Side-chain swaps in an antibody Fv against a Moorena SPOR domain-containing protein

The starting design was an antibody Fv modelled against a helix of a SPOR domain-containing protein from Moorena, reaching across to the neighbouring loop and strands. The structures were computed, and every verdict on binding came from a predicted score for the interface, not from a measurement.

Target: MSYSQRLYPWALIRLLPKMQRMVVRRFRNRSDAEGHLQALKRLMPDEKFIIIFDLPDPMEGESTDDESTDEES

Starting design: VH: QVQLVQSGAEVKKPGASVKVSCKASGYTFIHRYIHWVRQAPGQGLEWMGWIRPNFGKTNYAQKFQGRVTMTRDTSISTAYMELSRLRSDDTAVYYCARFSPVDPDNYSLALDYWGQGTLVTVSS VL: DIQMTQSPSSLSASVGDRVTITCRASQSIYDFLNWYQQKPGKAPKLLIYAASSLQSGVPSRFSGSGSGTDFTLTISSLQPEDFATYYCQQFYSFPFTFGQGTKVEIK

In silico complex, binder last:
Amino acid sequence: MSYSQRLYPWALIRLLPKMQRMVVRRFRNRSDAEGHLQALKRLMPDEKFIIIFDLPDPMEGESTDDESTDEES
Amino acid sequence: QVQLVQSGAEVKKPGASVKVSCKASGYTFIHRYIHWVRQAPGQGLEWMGWIRPNFGKTNYAQKFQGRVTMTRDTSISTAYMELSRLRSDDTAVYYCARFSPVDPDNYSLALDYWGQGTLVTVSS
Amino acid sequence: DIQMTQSPSSLSASVGDRVTITCRASQSIYDFLNWYQQKPGKAPKLLIYAASSLQSGVPSRFSGSGSGTDFTLTISSLQPEDFATYYCQQFYSFPFTFGQGTKVEIK
């Protein structure tokens, strides 16, 4: 678990052939991630990009299964 | 290693057309966009548009829509920009430039390599 | 279209001076901002990408900062070879637009 993951939980992901993926950049807030995503879609239309909320599990055995939580980075 | 070599200077009369070539080497031509940027004497840089060499798709700045045509020949790794109905204010240096991820790890993009420029002079 | 406004239009400075050039976008462009150097008779050369990242082979005296609408290029100790015109360029959306340029002259 990296320092960057804890502070910047919004990950912009590039999907590559053969089901590979690459973290392009991480963001502190969703709106910056969305702004970057929209720009990259315009600039590189042949590439596939997505955003995920990607936090490492802070405690083993104490995870939330909820889809709708207010937990933040 | 990456190189963009452009055709030579041209002198044209108003109303004519000009076609500038840009030969790429040192990378896979079809994997990167080619952009065209011009610069009038003593002036700044003006974006004209781009071409995707793999399928030939283009996007032109509105100012040049209807007068500019960007094409390519992938067999010789060459992009072309043609500007028609020339007028004196089209006198400029015309550049081709590669639009590419500079840092593939974070997918940062820039016009990282430029051709040497082609002076087009439009005079009567 | 996104307008890019540079300041100043020109400046004169001595070797060793710190030089600061600013660039303002008419709307947020996040960090989708590049800086280019152009010497007379030559094509532009990429210096800084993504507002603050130094292109390979560019001396460390060059640095960039900013995000959103306000950006700065700094030359920490001006050298004789830094005589050039500098352009910011947004690549957030088409059409790509450049600042009008800043000419740096060495006293």

H: and L: mark the binder's heavy and light chains, each numbered sequentially; unprefixed residues belong to the target.

At the start, L:Tyr30, L:Phe32 and L:Tyr92 lay along the helix from Asp32 to Leu43. H:Phe99, H:Leu109, L:Phe94 and L:Phe96 gathered around Leu43. H:Tyr107 rested on the strands at Arg14, Met22, Val24 and Phe49, and H:Tyr33 met Pro45 in the loop. Salt bridges joined H:Arg52 to Asp46 and L:Asp31 to Arg25.

1. The first step combined H:F99L, L:F32Y, L:A50S and L:S93D. H:Phe99 had touched Leu43, and L:Phe32 had touched His36, Ala39 and Leu43; L:Ser93 had grazed Arg42, while L:Ala50 had no lasting contact. The predicted effect was strongly positive, and this became the working design. L:Asp93 formed a salt bridge with Arg42, and L:Tyr32 hydrogen-bonded to His36 in place of L:Asp31. These polar pairings plausibly helped, since H:Leu99 only brushed the target and L:Ser50 stayed free, but no swap was isolated.

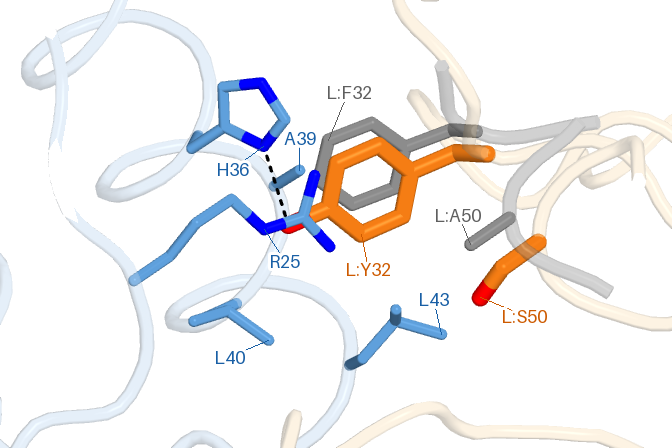
L:F32Y and L:A50S, with old side chains gray and new ones orange, beside target Arg25, His36, Ala39 and Leu43 in blue. These views use one predicted model apiece and draw its polar contacts as dashes; the discussion ignores those that don't recur across predictions.

2. H:W50M and L:D31Q replaced a ring resting on Pro45 and the acid paired with Arg25. The variant was far inferior by the score and was dropped. It could not be placed reliably, so the loss of either interaction was only a possible cause.

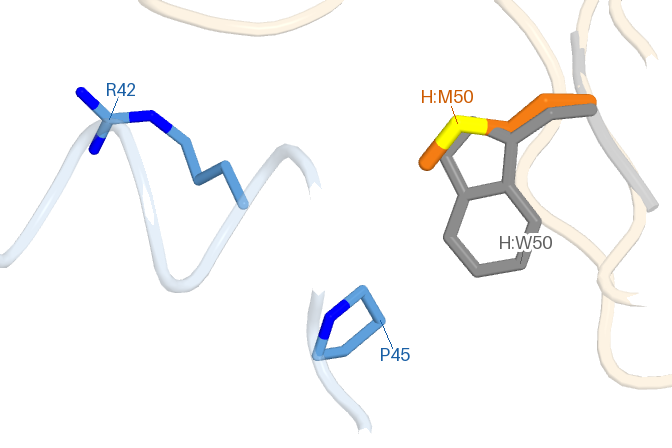
H:W50M near Arg42 and Pro45, overlaid on the earlier pose.

3. L:Y32V removed the ring lying over His36, Ala39 and Leu43, along with its hydrogen bond. L:Y92F altered a residue that touched Ala39 and made a backbone hydrogen bond with Arg42. The result was expected to be a stronger binder, and both swaps were kept. The pose shifted: L:Val32 met Gly35, His36 and Ala39, while L:Phe92 covered Gly35 and Gln38. At the loop, H:Arg52 added a salt bridge to Glu47 and H:Lys57 reached Asp46; nearby, H:Trp50 bonded to the Arg42 backbone. H:Tyr107 left Arg14 and Phe49. Less bulk against the helix may have allowed this reseating.

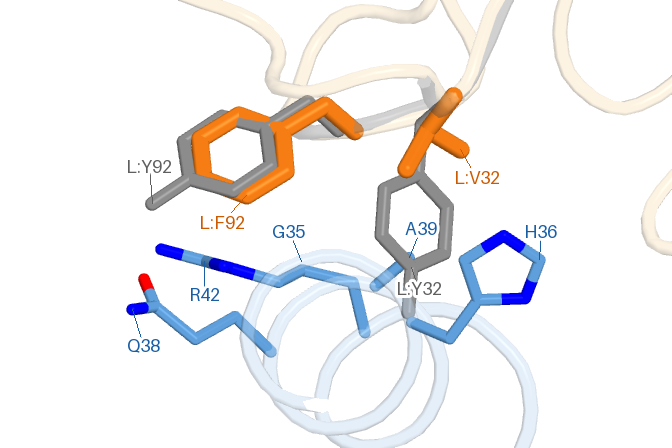
L:Y32V and L:Y92F by Gly35, His36, Gln38 and Ala39, with the old binder overlaid on the new pose.

4. H:R52M and H:K57Y took away two basic residues, both paired with Asp46 and the arginine also with Glu47. The predicted effect was negative, and the working design stood. H:Met52 still touched Asp46, whereas H:Tyr57 found no regular partner. A new hydrogen bond from H:Tyr33 to Asp46 apparently could not offset losing both positive charges beside the acidic loop.

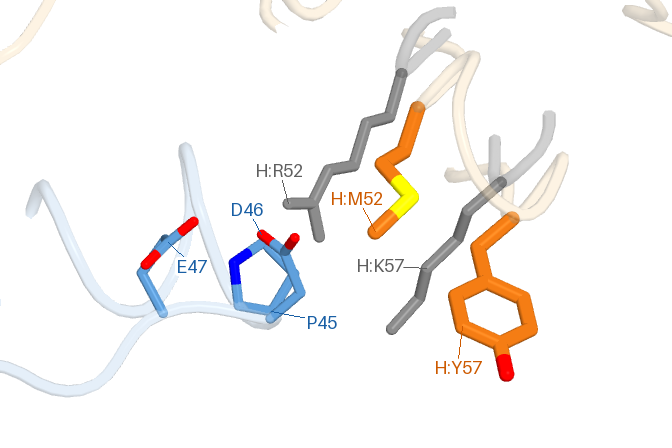
H:R52M and H:K57Y beside Pro45, Asp46 and Glu47.

5. H:V102W enlarged a valine nestled among Val24, Leu40, Met44 and Phe49, and L:F92T removed the ring over Gly35 and Gln38. Expected to be a much weaker binder, the variant was discarded. No dependable arrangement emerged. Tryptophan may have overfilled the hydrophobic hollow, or threonine may have covered too little of the helix.

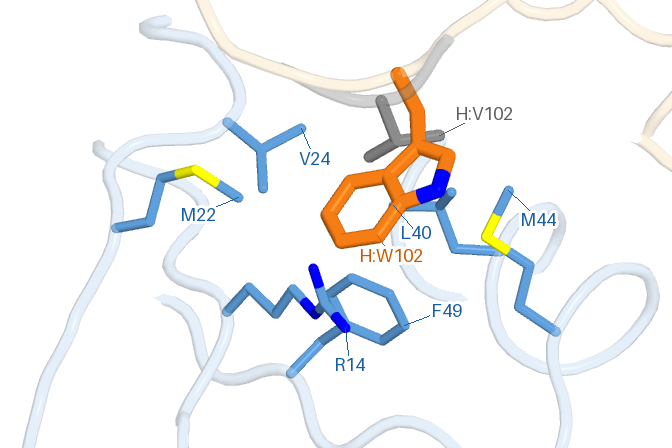
H:V102W among Val24, Leu40, Met44 and Phe49.

6. H:L109D put an acid where leucine had touched His36, Leu40 and Leu43, and L:F91Y added a hydroxyl to a ring on Leu43. The predicted effect was about neutral, so neither was adopted. H:Asp109 hydrogen-bonded to His36 and still met Leu40, while L:Tyr91 stayed on Leu43. The new bond and added contacts with the strands may have balanced losses at Arg42, Asp46 and Glu47.

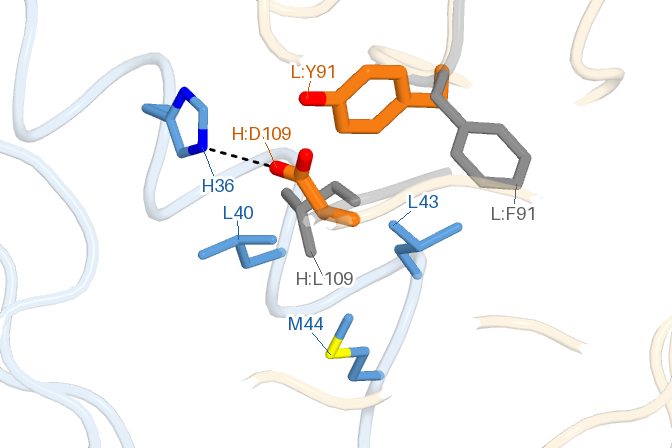
H:L109D and L:F91Y near His36, Leu40 and Leu43, with the old binder overlaid on the new pose.

7. L:Y30D and L:F94L exchanged two aromatics, the first lying on Ser31 and Gly35, the second on Arg42. By the score the pair was far inferior, and it was set aside. L:Leu94 maintained the Arg42 contact, but L:Asp30 hardly reached the helix. Glycine leaves a flat, exposed patch that a ring can cover, so the short acid was the likelier culprit.

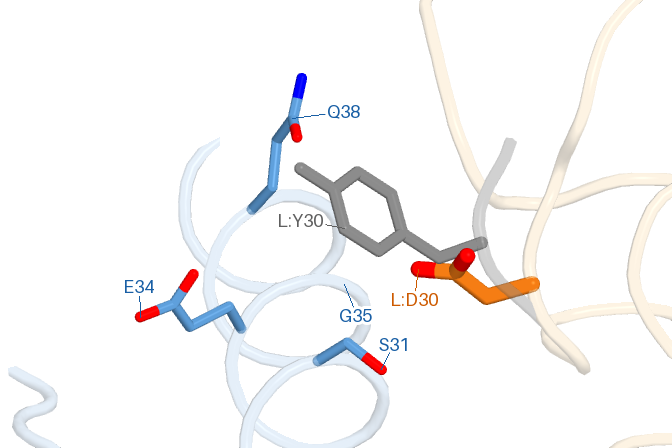
L:Y30D beside Ser31, Glu34 and Gly35.

8. This step made H:R52Y, L:V32A, L:F94Y and L:F96L. The arginine had paired with Asp46 and Glu47, and the valine had met Gly35, His36 and Ala39. Both phenylalanines had touched Arg42, with L:Phe96 also on Leu43. The predicted effect was strongly negative, and nothing was retained. Without a trustworthy pose, the lost charge could not be weighed against the thinner cover on the helix.

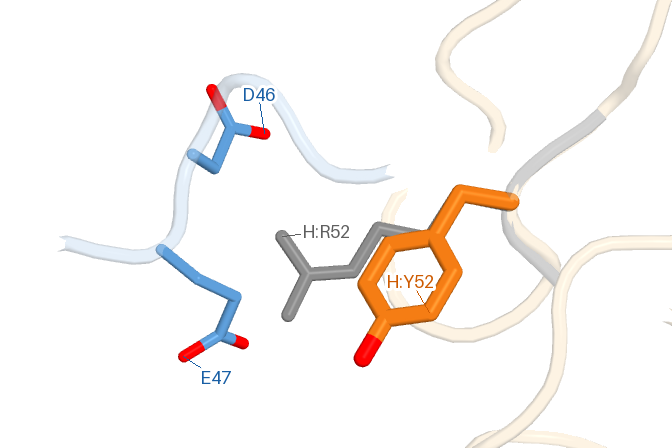
H:R52Y near Asp46 and Glu47, superimposed on the earlier pose.

9. H:L109T shortened the leucine against His36, Leu40 and Leu43. L:D31K reversed the charge of an aspartate that hydrogen-bonded to His36 but sat close to the similarly charged Asp32. The variant ranked far inferior and was rejected. L:Lys31 did form a salt bridge with Asp32, and H:Thr109 kept Leu40 and Leu43, yet neither engaged His36. Leaving that histidine, together with losses elsewhere, probably cost more than the charge pair returned.

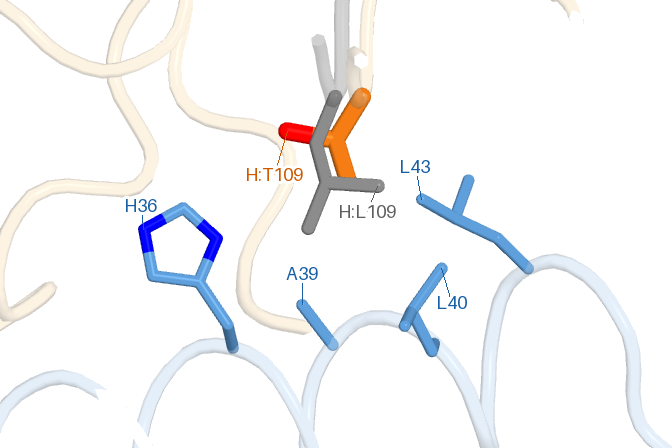
H:L109T near His36, Leu40 and Leu43.

10. H:Y33R, H:Y107R, L:D31Q and L:Y49R came together. H:Tyr33 had covered Met44 and Pro45. H:Tyr107 had lain against Leu12, Val24 and Arg25 and, like L:Asp31, bonded to His36; the framework residue L:Tyr49 had no consistent contact. A much weaker binder was predicted, and the set was abandoned. Its placement was uncertain, though arginines would plausibly suit these partly hydrophobic surfaces poorly, especially near Arg25.

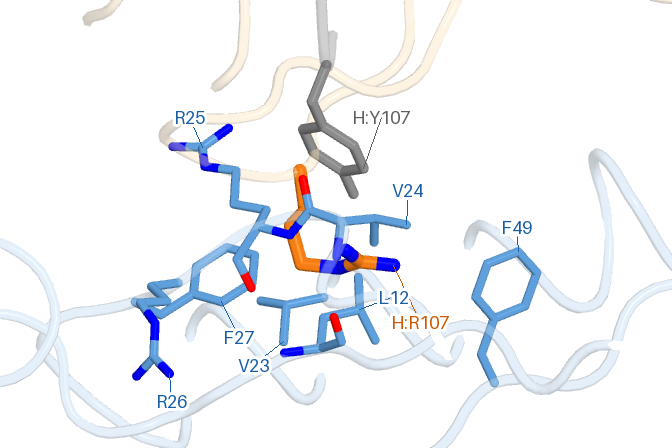
H:Y107R near Leu12, Val24 and Arg25, overlaid on the earlier pose.

11. H:R52Q neutralized the partner of Asp46 and Glu47, and L:F92Y restored a hydroxyl to the ring over Gly35 and Gln38. The score was essentially level, leaving the working design in place. L:Tyr92 made the same contacts as phenylalanine, while H:Gln52 merely skimmed Asp46. The arginine's salt bridges thus seemed dispensable here, perhaps because H:Lys57 still supplied a positive charge.

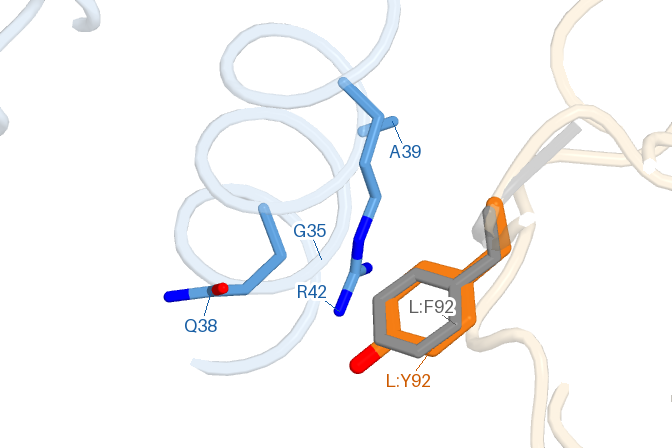
L:F92Y beside Gly35, Gln38 and Arg42.

12. The swaps were H:L99A, H:P104I, H:L109V and L:F92M. Both leucines had touched Leu43, with H:Leu109 also on His36 and Leu40; the proline had met Met22, and the phenylalanine Gly35 and Gln38. The predicted effect was sharply negative, and none went forward. The model settled on no reliable pose. Trimming two side chains around Leu43 at once may have hollowed out the interface.

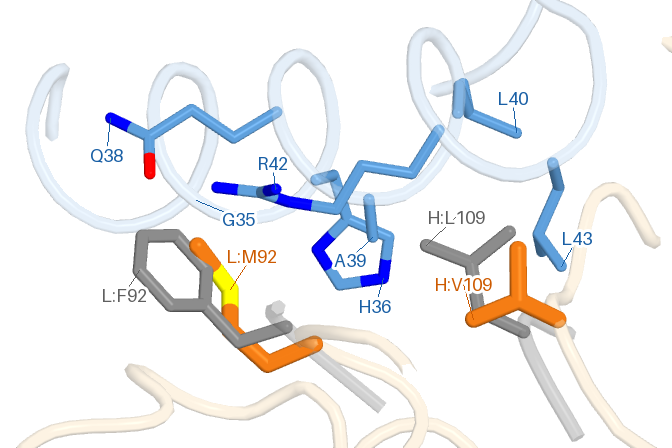
L:F92M and H:L109V along Gly35, His36, Gln38, Leu40 and Leu43.

13. H:Y107E replaced the ring spanning Leu12, Val24, Arg25 and His36, while L:D31K replaced the acid near Asp32. Both old residues had hydrogen-bonded to His36. This variant was expected to be a far weaker binder and was not kept. H:Glu107 made only glancing contact, and L:Lys31 again paired with Asp32. Losing the aromatic surface and both His36 bonds was the likely cost.

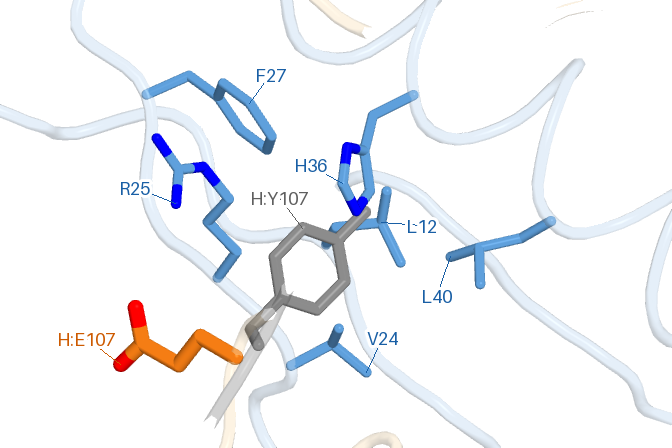
H:Y107E among Leu12, Val24, Arg25 and His36.

14. H:Y107D changed that same tyrosine between strands and helix, and L:D93E lengthened the acid paired with Arg42. The combination scored as far inferior and was dropped. L:Glu93 preserved the salt bridge but no longer lay snugly against Arg42. H:Asp107 touched Val24 and Arg25, losing Leu12 and His36. A small acid probably could not span the gap as the ring had, despite new light-chain bonds to Arg25.

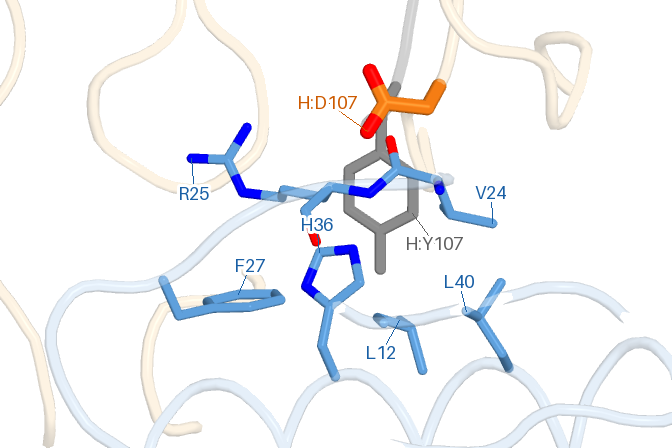
H:Y107D among Leu12, Val24, Arg25 and His36.

15. L:F92Y, over Gly35 and Gln38, was now paired with L:D93Y, at the salt bridge to Arg42. The predicted effect was large and negative; the working design stayed. L:Tyr92 gained a hydrogen bond to Gln38, and L:Tyr93 leaned on Arg42 without balancing its charge. Because L:Tyr92 had been tolerated in step 11, the missing salt bridge was the more probable cause.

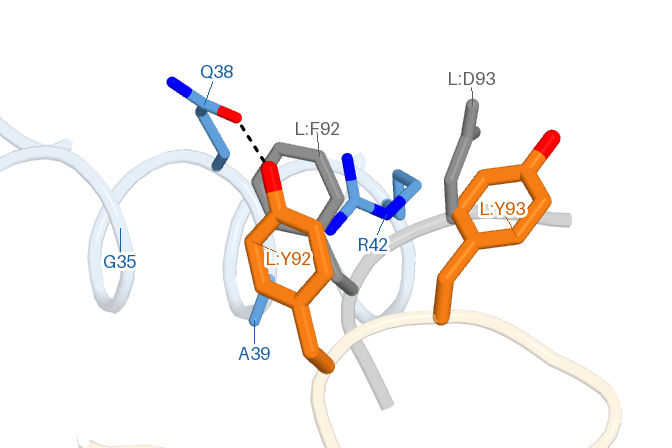
L:F92Y and L:D93Y by Gly35, Gln38 and Arg42.

16. H:L109F enlarged the residue against His36, Leu40 and Leu43, and L:Y30S removed the ring on Ser31 and Gly35. The prediction was for a much weaker binder, and both were discarded. No credible placement was found. Crowding at the centre was possible, as was uncovering Gly35, which would echo step 7.

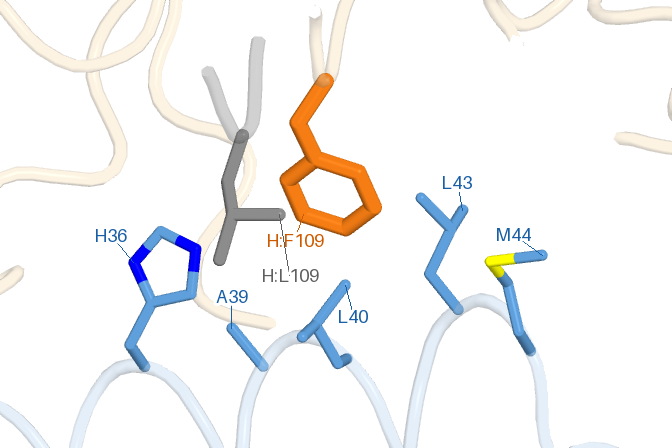
H:L109F near His36, Leu40, Leu43 and Met44.

17. H:D105G changed a CDR-H3 residue with no persistent target contact, and L:F94N replaced a ring on Arg42. The variant was superior by the score and became the working design. H:Gly105 remained clear of the target, L:Asn94 scarcely met Arg42, and H:Leu99 gained Met44. These contacts did not explain the gain; altered loop flexibility or charge was only a conjecture.

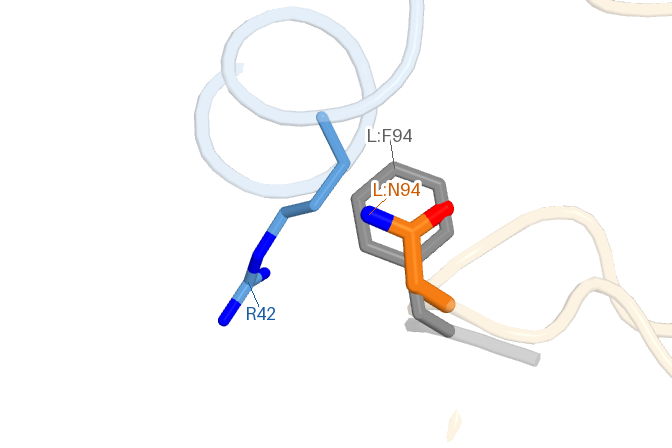
L:F94N beside Arg42.

18. H:L111F enlarged a residue without regular target contact, and L:F91S removed a ring from Leu43. The predicted effect was negative, so neither was kept. H:Phe111 stayed off the target and L:Ser91 only grazed Ala39. H:Tyr33 and H:Pro101 picked up Leu43, but other heavy-chain contacts with Pro45 and Asp46 were lost. A gap beside Leu43, or added bulk within the Fv, may have disturbed the fit.

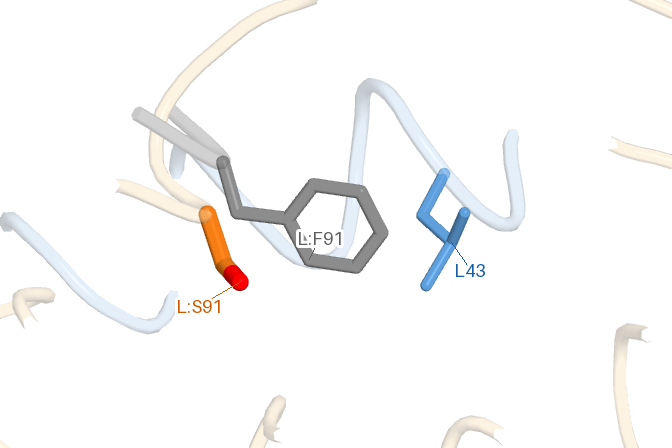
L:F91S beside Leu43.

The best design was that of step 17, carrying H:F99L, H:D105G, L:F32V, L:A50S, L:Y92F, L:S93D and L:F94N relative to the start. It was far superior to the starting design by the score, with moderate confidence in its predicted interface.

Final design: VH: QVQLVQSGAEVKKPGASVKVSCKASGYTFIHRYIHWVRQAPGQGLEWMGWIRPNFGKTNYAQKFQGRVTMTRDTSISTAYMELSRLRSDDTAVYYCARLSPVDPGNYSLALDYWGQGTLVTVSS VL: DIQMTQSPSSLSASVGDRVTITCRASQSIYDVLNWYQQKPGKAPKLLIYSASSLQSGVPSRFSGSGSGTDFTLTISSLQPEDFATYYCQQFFDNPFTFGQGTKVEIK

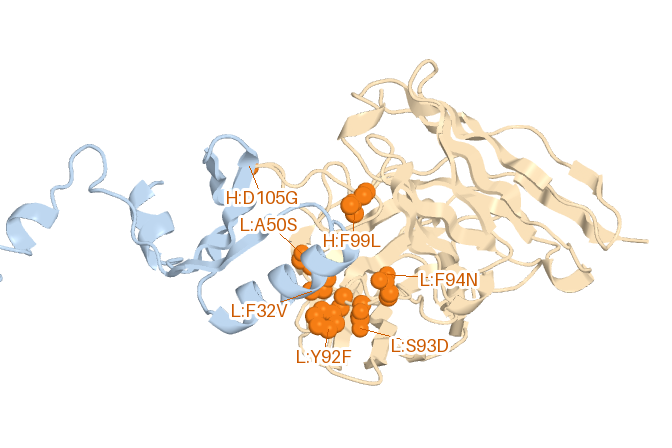
The final complex, with the target pale blue, the binder pale orange and side chains that differ from the start as orange spheres.

The predictions favored a closely fitted hydrophobic centre around Leu40, Leu43 and Met44: aliphatic side chains at H:Leu99, H:Val102 and H:Leu109, and rings at L:Phe91 and L:Phe96. Aspartate was tolerated in place of H:Leu109 in a variant where it bonded to His36. Along the helix they favored compact L:Val32, with aromatic L:Tyr30 and L:Phe92 over Gly35, and H:Tyr107 bridging to the strands. The preferred polar partners were L:Asp93 for Arg42, L:Asp31 for His36, and some positive charge from H:Arg52 or H:Lys57 near Asp46, with H:Tyr33 and H:Trp50 covering Pro45.

They disfavored charged replacements for H:Tyr107, small residues in place of L:Tyr30, large rings at H:Val102 or H:Leu109, and removal of L:Asp31, L:Asp93 or both basic residues. Every step changed several positions, so these single-residue preferences remained inferences.